Editing a minibinder against Crl

The target was the sigma factor-binding protein Crl from Aeromonadales.

Target sequence: MSAEKVSHQKLLRVFTAIGPYLRSEQSTEQGYFFDCLAVCASAKVAPEKREFWGWWLELSPRGEQRFQFHYRLGYYDGEGRWQERDIPRKHEDEVARTLRDFYDKLASCLDELSLSAGPAPELGDKHLLSPA

Starting binder sequence: SRELRRRLQAALDRLSRKLQKLEERLAGEPDAAKKERLIREHQREVNKAYEVGKEEVARAGAGDDPEVKAIMTQIAQLVKFLRRLLAEVAAAQ

Here is the predicted structure of the unmutated complex.
């Protein structure tokens, strides 16, 4: 029966295959969390002190075959602490590119499983993942 | 406690140097699959060092020592650094 619900374990495997974005230890059947360190802000310091601009994306069930996504943009400081912040203009394009690239792969994986995702209302009509 | 801090700092310094060399090596490597394998090998090494360090800190009762906490946080930052490297390889494909 092709309408059978996709298991949590299968979703974890599919999402892991997209790339190193899934935070499996924070993800449950109620929400899947992804992040990306899109831009290194401090390339000249030692690896353990690097800082990054990037994003988090949460994918939450909102029906039997539907998900809702919400993302946040921000910054990881040199001690690994996340802070939601506006992205500096010089990094806006790269952060947006990485988020779009990830989302396109995510949407394709969902479509292959007969699943879909739409934006959280909090993102409004003009967000980085709006259809072109 | 001082000996624990010395051992943890030495482990961090060694791993940091290895990851700097890894980053240089990846810049010259055209094969994405080989890059991924190298990064994952280093992920296993850093993860193991982090878990061993956690056990040593617990055994010594040193979890509240600010210097020990700082070193363990820096080792955890190497995990984040390696995830970034892996994401760069994935994005290039």
């Amino acid at each position: 029966m092709s309408a059978e619900k996709v298991s949590h374990q299968k979703l974890l495997r599919v999402f892991t295959a997209i790339g190193p974005y899934l935070r499996s230890e924070q993800s449950t059947e109620q929400g899947y969390f992804f992040d990306c360190l899109a831009v290194c802000a401090s390339a000249k310091v030692a690896p353990e002190k690097r800082e990054f601009w990037g994003w988090w994306l949460e994918l939450s069930p909102r029906g039997e075959q539907r998900f809702q996504f919400h993302y946040r943009l921000g910054y990881y400081d040199g001690e690994g602490r996340w802070q939601e912040r506006d992205i500096p203009r010089k990094h806006e394009d790269e952060v947006a590119r990485t988020l779009r690239d990830f989302y396109d792969k995510l949407a394709s994986c969902l479509d292959e499983l007969s699943l879909s995702a739409g934006p959280a209302p909090e993102l409004g009509d003009k967000h980085l993942l709006s259809p072109a | 406690s001082r000996e624990l801090r010395r051992r943890l700092q030495a482990a961090l310094d060694r791993l940091s140097r290895k990851l700097q060399k890894l980053e240089e090596r990846l810049a010259g490597e055209p094969d994405a699959a080989k890059k991924e394998r190298l990064i994952r090998e280093h992920q296993r090494e850093v993860n193991k060092a982090y878990e061993v360090g956690k056990e040593e800190v617990a055994r010594a009762g040193a979890g509240d020592d600010p210097e020990v906490k700082a070193i363990m946080t820096q080792i955890a930052q190497l995990v984040k650094f390696l995830r970034r490297l892996l994401a760069e390889v994935a994005a290039a494909q």

All structures and binding outcomes here were computed, not measured.

The first step was E88Q, in the binder's third helix. The variant was a keeper, predicted to bind Crl better, and it became the incumbent, the design on which the next edit was built. Neither the glutamate nor the glutamine made lasting contact with the target, so the contacts did not explain why removing this negative charge helped.

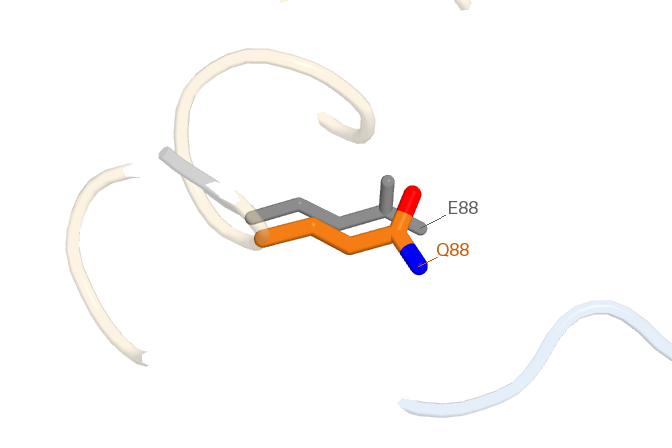
E88Q, with the old side chain in gray and the new one in orange; target residues are blue in close-ups, but none is near enough to appear here. Each close-up shows one of several predicted models, with close polar atoms joined by dashes; some don't hold up in repeat predictions, and the text doesn't count them.

F81M, in the same helix, left the binder's modelled hold far looser than the incumbent's and was discarded. The phenylalanine had rested against Crl's P47 and R50, whereas the methionine found no stable partner. The binder shifted, and its R83 lost a hydrogen bond to the backbone of target P20. A flat, rigid ring stacks well against proline and arginine, and a flexible chain apparently could not stand in for it.

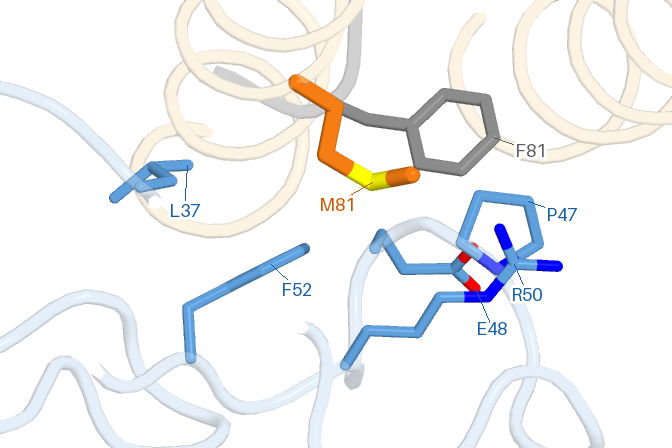
F81M beside target residues L37, P47, E48, R50 and F52.

K80E, also in helix 3, appeared to leave predicted affinity higher, and it joined E88Q in the incumbent. The lysine had lain against Crl's L37 and Y76. The glutamate stayed in touch with Y76 and formed a salt bridge with target R23, so the charge reversal probably paid off by giving that arginine a partner. Nearby, binder Q77 gained a hydrogen bond to the backbone of target D77, and binder R83 settled against target P20 and Y21.

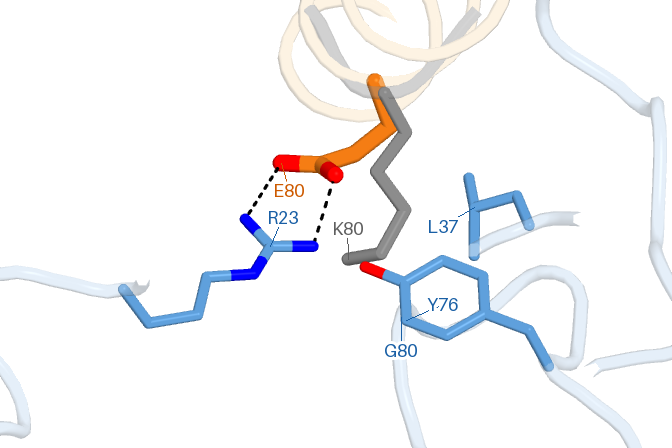
K80E with Crl's R23, L37, Y76 and G80.

For L78Y, in helix 3, the computed binding call was a large loss, so the leucine stayed. It had fitted against P47 and E48 in a loop of Crl. With tyrosine there, the binder could not be placed reliably on the target, leaving no new contacts to inspect. The larger ring may simply have had no room against the loop.

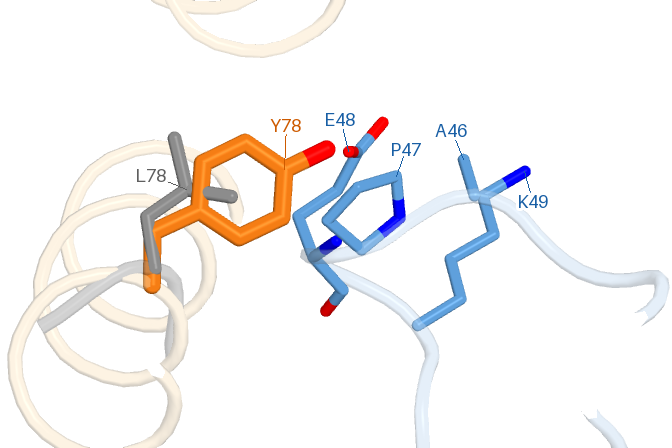
L78Y laid onto the earlier design's pose, near target A46, P47, E48 and K49.

The next step returned to binder position 80 with E80I, and the predicted verdict was strongly detrimental. Isoleucine touched Crl's L37 and Y76, much as the original lysine had, but could not form the salt bridge with R23. Binder Q77 also lost its packing against target G78, as did binder R83 and A87 against target P20. Hydrophobic contact seemed a poor trade for the charge pair, and the incumbent kept E80.

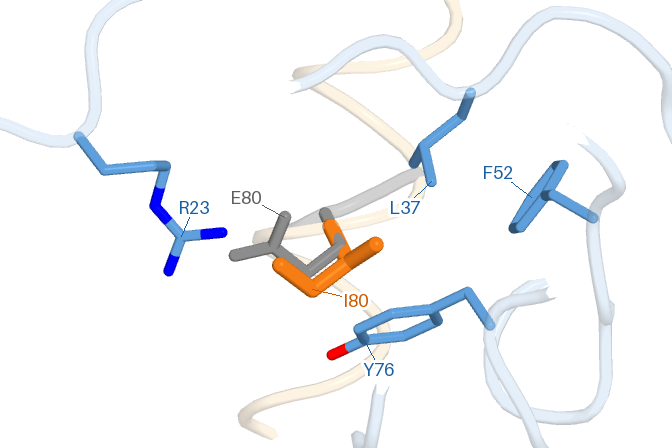
E80I among target residues R23, L37, F52 and Y76.

The A87V variant, altered further along helix 3, brought neither gain nor loss in predicted binding and was not carried forward. Alanine already touched Crl's P20, and valine reached Y21 as well. There was evidently room for the branched side chain, but little reward for filling it.

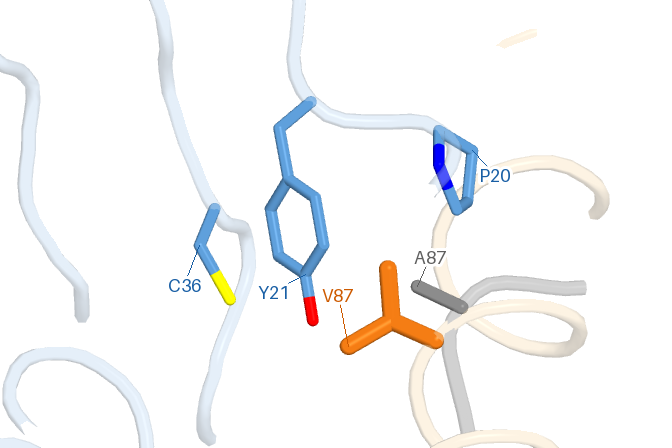
A87V next to Crl's P20, Y21 and C36.

R84Y and A91V, made together in helix 3, tightened the modelled hold, and both entered the incumbent. The arginine had lain against Crl's L37, C40 and F52 and hydrogen-bonded to the backbone of A38. Tyrosine gave up that bond but spread over L37, A38, V39, C40 and F52, a largely nonpolar strand surface well suited to an aromatic ring. At binder position 91, alanine had only grazed target Y21, while valine met T98 and D101 on a target helix. Meanwhile, binder R83 lost packing against target P20 and Y21, and binder A87 against P20. The new packing probably outweighed these losses, though neither edit could be credited alone.

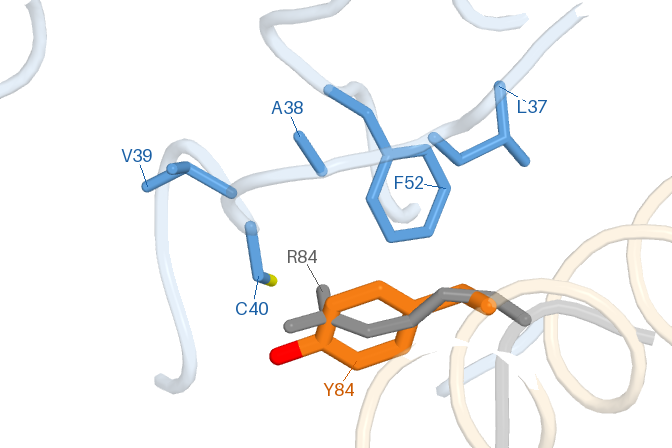
R84Y with target residues L37, A38, V39, C40 and F52.

Another helix 3 pair, E80Y and R83E, seemed to leave predicted affinity lower and was set aside. Tyrosine at 80 still touched Crl's Y76 but lost the salt bridge to R23. The new glutamate at 83 paired with R23 instead, at the price of the old arginine's salt bridge to target D35 and its hydrogen bonds to the backbone of P20 and Y21. Moving the acid along the helix apparently did not reproduce its benefit, although the cost could not be divided between the edits.

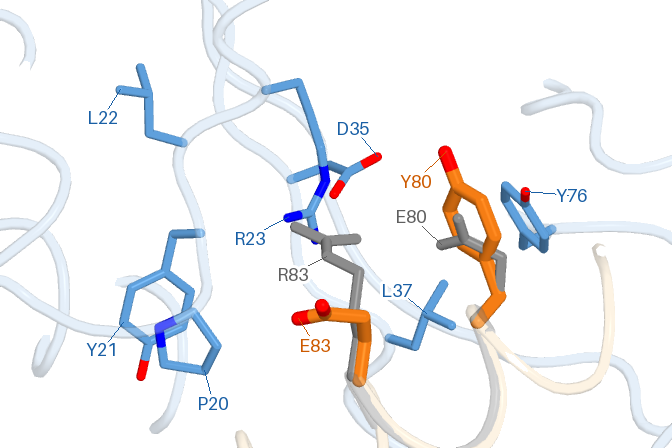
E80Y and R83E near Crl's P20, Y21, R23, D35, L37 and Y76.

The computed call for F81D, in helix 3, was a heavy loss of binding, and the incumbent stood. With the ring that had lain against Crl's P47 and R50 gone, no trustworthy bound arrangement emerged. An aspartate might have looked like a natural partner for R50, but together with F81M, this step suggested that the site depended on a broad aromatic face.

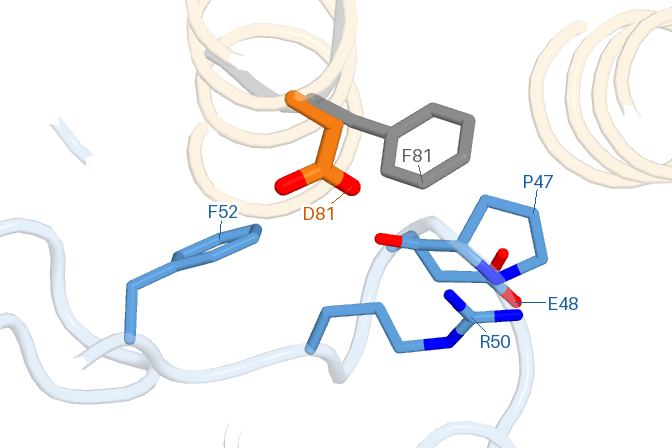
F81D superimposed on the earlier design's pose, with target P47, E48, R50 and F52.

R83K, in helix 3, was judged inconsequential for predicted binding and was not adopted. Lysine preserved the salt bridge with Crl's D35 and, like arginine, sat against the similarly charged R23. It lost the hydrogen bonds to the backbone of target P20 and Y21, while binder E80 gained one to target Y76. Those backbone bonds appeared to be dispensable.

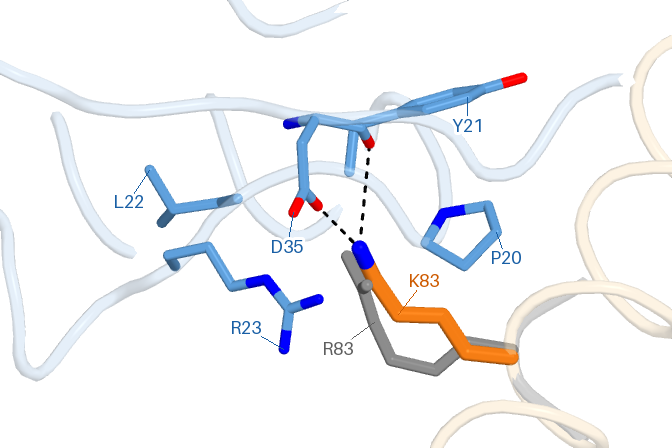
R83K alongside target residues P20, Y21, L22, R23 and D35.

The A90D variant, edited near the end of helix 3, was predicted to bind no better and no worse, so alanine remained. That alanine had only brushed Crl's P20, Y21 and K105. Aspartate pressed against P20 and Y21, hydrogen-bonded to Y21 and formed a salt bridge with K105, while binder V91 lost contact with target D101. Polar groups must shed water to pair up, which may have cancelled the value of the new bonds.

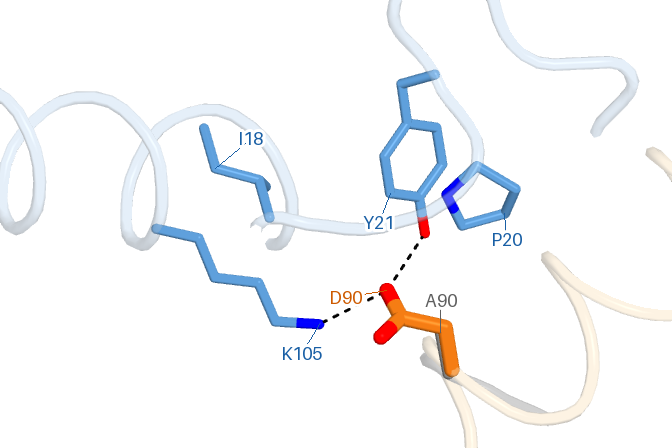
A90D with Crl's I18, P20, Y21 and K105.

Q77N, earlier in helix 3, left the modelled hold about as it was, and the incumbent did not change. Glutamine had touched Crl's E48 and G78 and hydrogen-bonded to the backbone of D77. The shorter asparagine still touched E48 and bonded to the backbones of E48 and G78 instead. Either amide seemed able to find a backbone partner here.

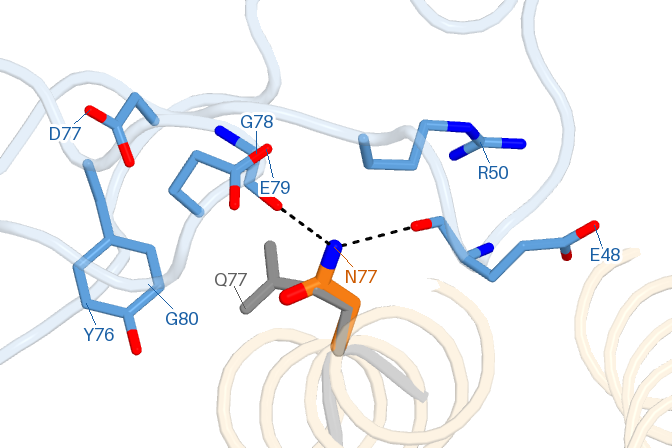
Q77N amid target residues including E48, D77, G78 and E79.

In the binder's first helix, L19V appeared to leave predicted affinity where it was and was not retained. Both leucine and valine reached Crl's P47, so the smaller hydrophobic side chain seemed sufficient. Elsewhere, binder E80 gained a hydrogen bond to target Y76 and binder F81 met target F52, while binder T73 lost touch with target E79.

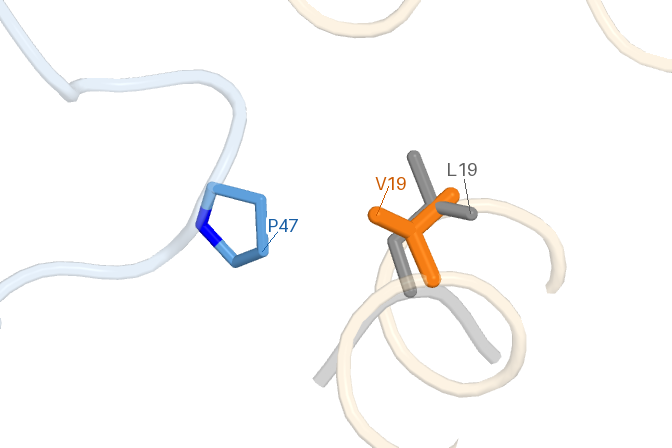
L19V beside Crl's P47.

For R83K with V91L, both in helix 3, the computed binding call was essentially no change, and neither was kept. Lysine again held the salt bridge to Crl's D35, this time bonding to the backbones of P20 and D35 in place of P20 and Y21. Leucine kept valine's contacts with target T98 and D101 and added a hydrogen bond from its own backbone to R97. Binder E80 also bonded to target Y76. Each edit preserved the character of its side chain, which probably accounted for the level result.

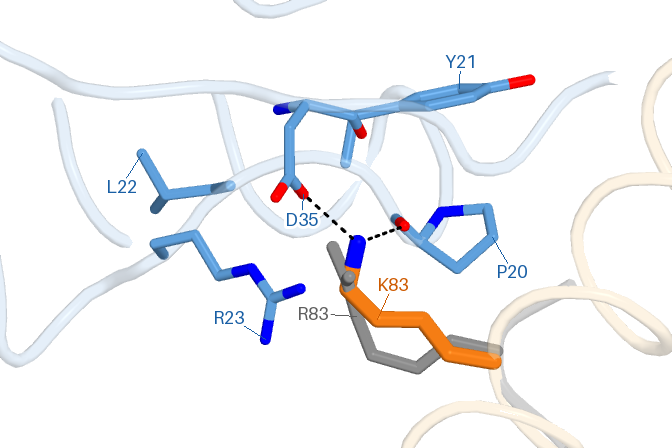
R83K from the paired edit, with target P20, Y21, L22, R23 and D35.

L12F and L19F went into helix 1 together, and the verdict on predicted binding was severely detrimental, so both leucines stayed. The rings touched the same Crl residues as before, E48 from position 12 and P47 from position 19. However, binder S16 lost its hydrogen bond to target E48, and binder Q20 and T73 came away from target P47 and E79, respectively. New contacts from binder E80 to target Y76 and binder F81 to target F52 did not compensate. The added bulk may have propped the helix away from the loop, with either ring or both responsible.

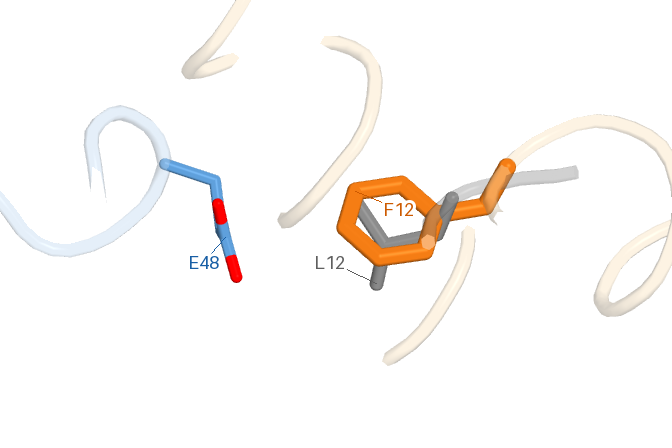
L12F next to target residue E48.

The L78R variant, back in helix 3, was one to drop, predicted to bind far worse. Arginine exchanged leucine's packing against Crl's P47 and E48 for a salt bridge with E48. Although binder E80 gained a hydrogen bond to target Y76, helix 1 lost much of its grip: S16 no longer bonded to target E48, Q20 left target P47, and E23 lost its salt bridge to target R50. As with tyrosine, a larger and more polar residue at 78 seemed to spoil the fit around the loop.

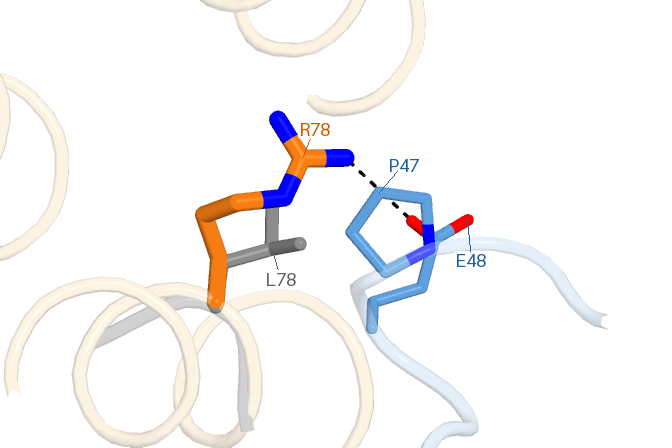
L78R with Crl's P47 and E48.

R83I, in helix 3, left the expected hold roughly level with the incumbent's and was not taken up. Isoleucine only skimmed Crl's P20 and R23, giving up the salt bridge to D35 and the backbone hydrogen bonds. Binder Y84 also lost contact with target A38 and V39, while binder E80 gained the bond to target Y76. Perhaps the arginine's attractions had been largely offset by repulsion from target R23, making it cheap to remove.

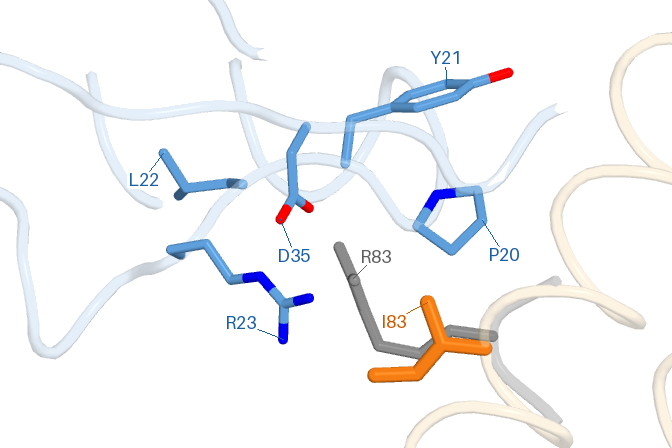
R83I near target residues P20, Y21, L22, R23 and D35.

Q74R and Y84I, combined in helix 3, appeared to leave predicted affinity far lower, and the pair was rejected. Arginine at 74 kept glutamine's contact with Crl's E48 and also reached K49, a residue of like charge. Isoleucine at 84 touched target L37 and F52 but no longer covered A38, V39 or C40, and binder V91 came away from target T98 and D101. Thinner coverage of the nonpolar patch was a plausible cause, but a cost from Q74R could not be excluded.

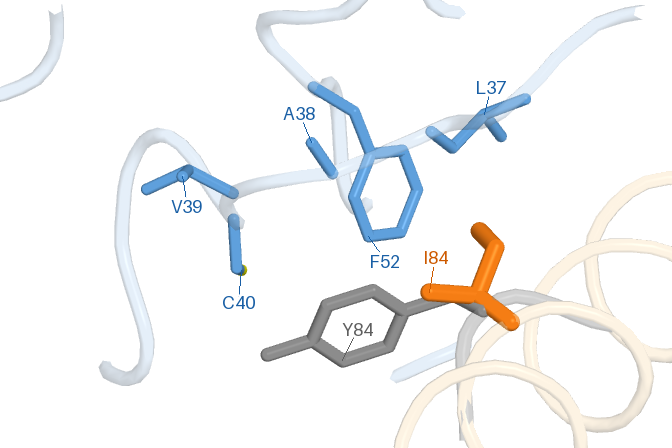
Y84I with Crl's L37, A38, V39, C40 and F52.

The best design overall carried K80E, R84Y, E88Q and A91V. It was predicted to bind far better than the start, with a confidently modelled interface.

Final binder sequence: SRELRRRLQAALDRLSRKLQKLEERLAGEPDAAKKERLIREHQREVNKAYEVGKEEVARAGAGDDPEVKAIMTQIAQLVEFLRYLLAQVAVAQ

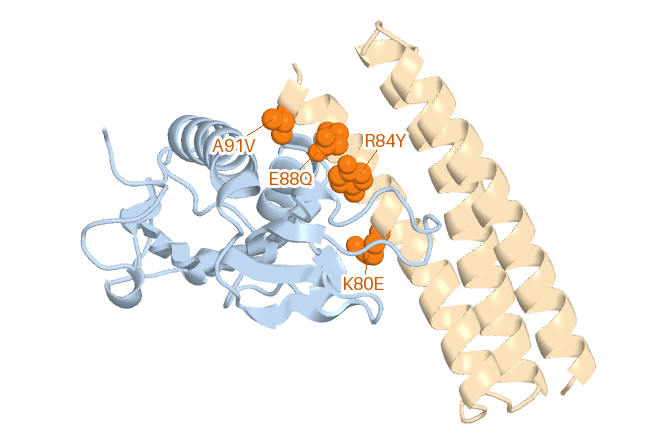
The whole final complex, with Crl in pale blue, the binder in pale orange and the side chains that differ from the start as orange spheres.

Taken together, the predictions favored a close fit around Crl's loop from P47 to R50, with a leucine at binder position 78 and an aromatic phenylalanine at 81. Helix 1 supported that fit through L12, S16, L19, Q20 and E23, and valine served about as well as leucine at 19. They also favored an acid at 80 to pair with target R23 and, as a combination, tyrosine at 84 across the target's nonpolar strands with valine or leucine at 91 against its helix. Glutamine was preferred to glutamate at 88, for no reason visible in the contacts.

Binder position 83 accepted lysine or isoleucine, and the edits tried at 77, 87 and 90 made little predicted difference even when they added contacts. The predictions argued against removing the ring at 81, putting a large polar residue at 78, giving up the acid at 80, enlarging 12 and 19 together, or combining isoleucine at 84 with arginine at 74.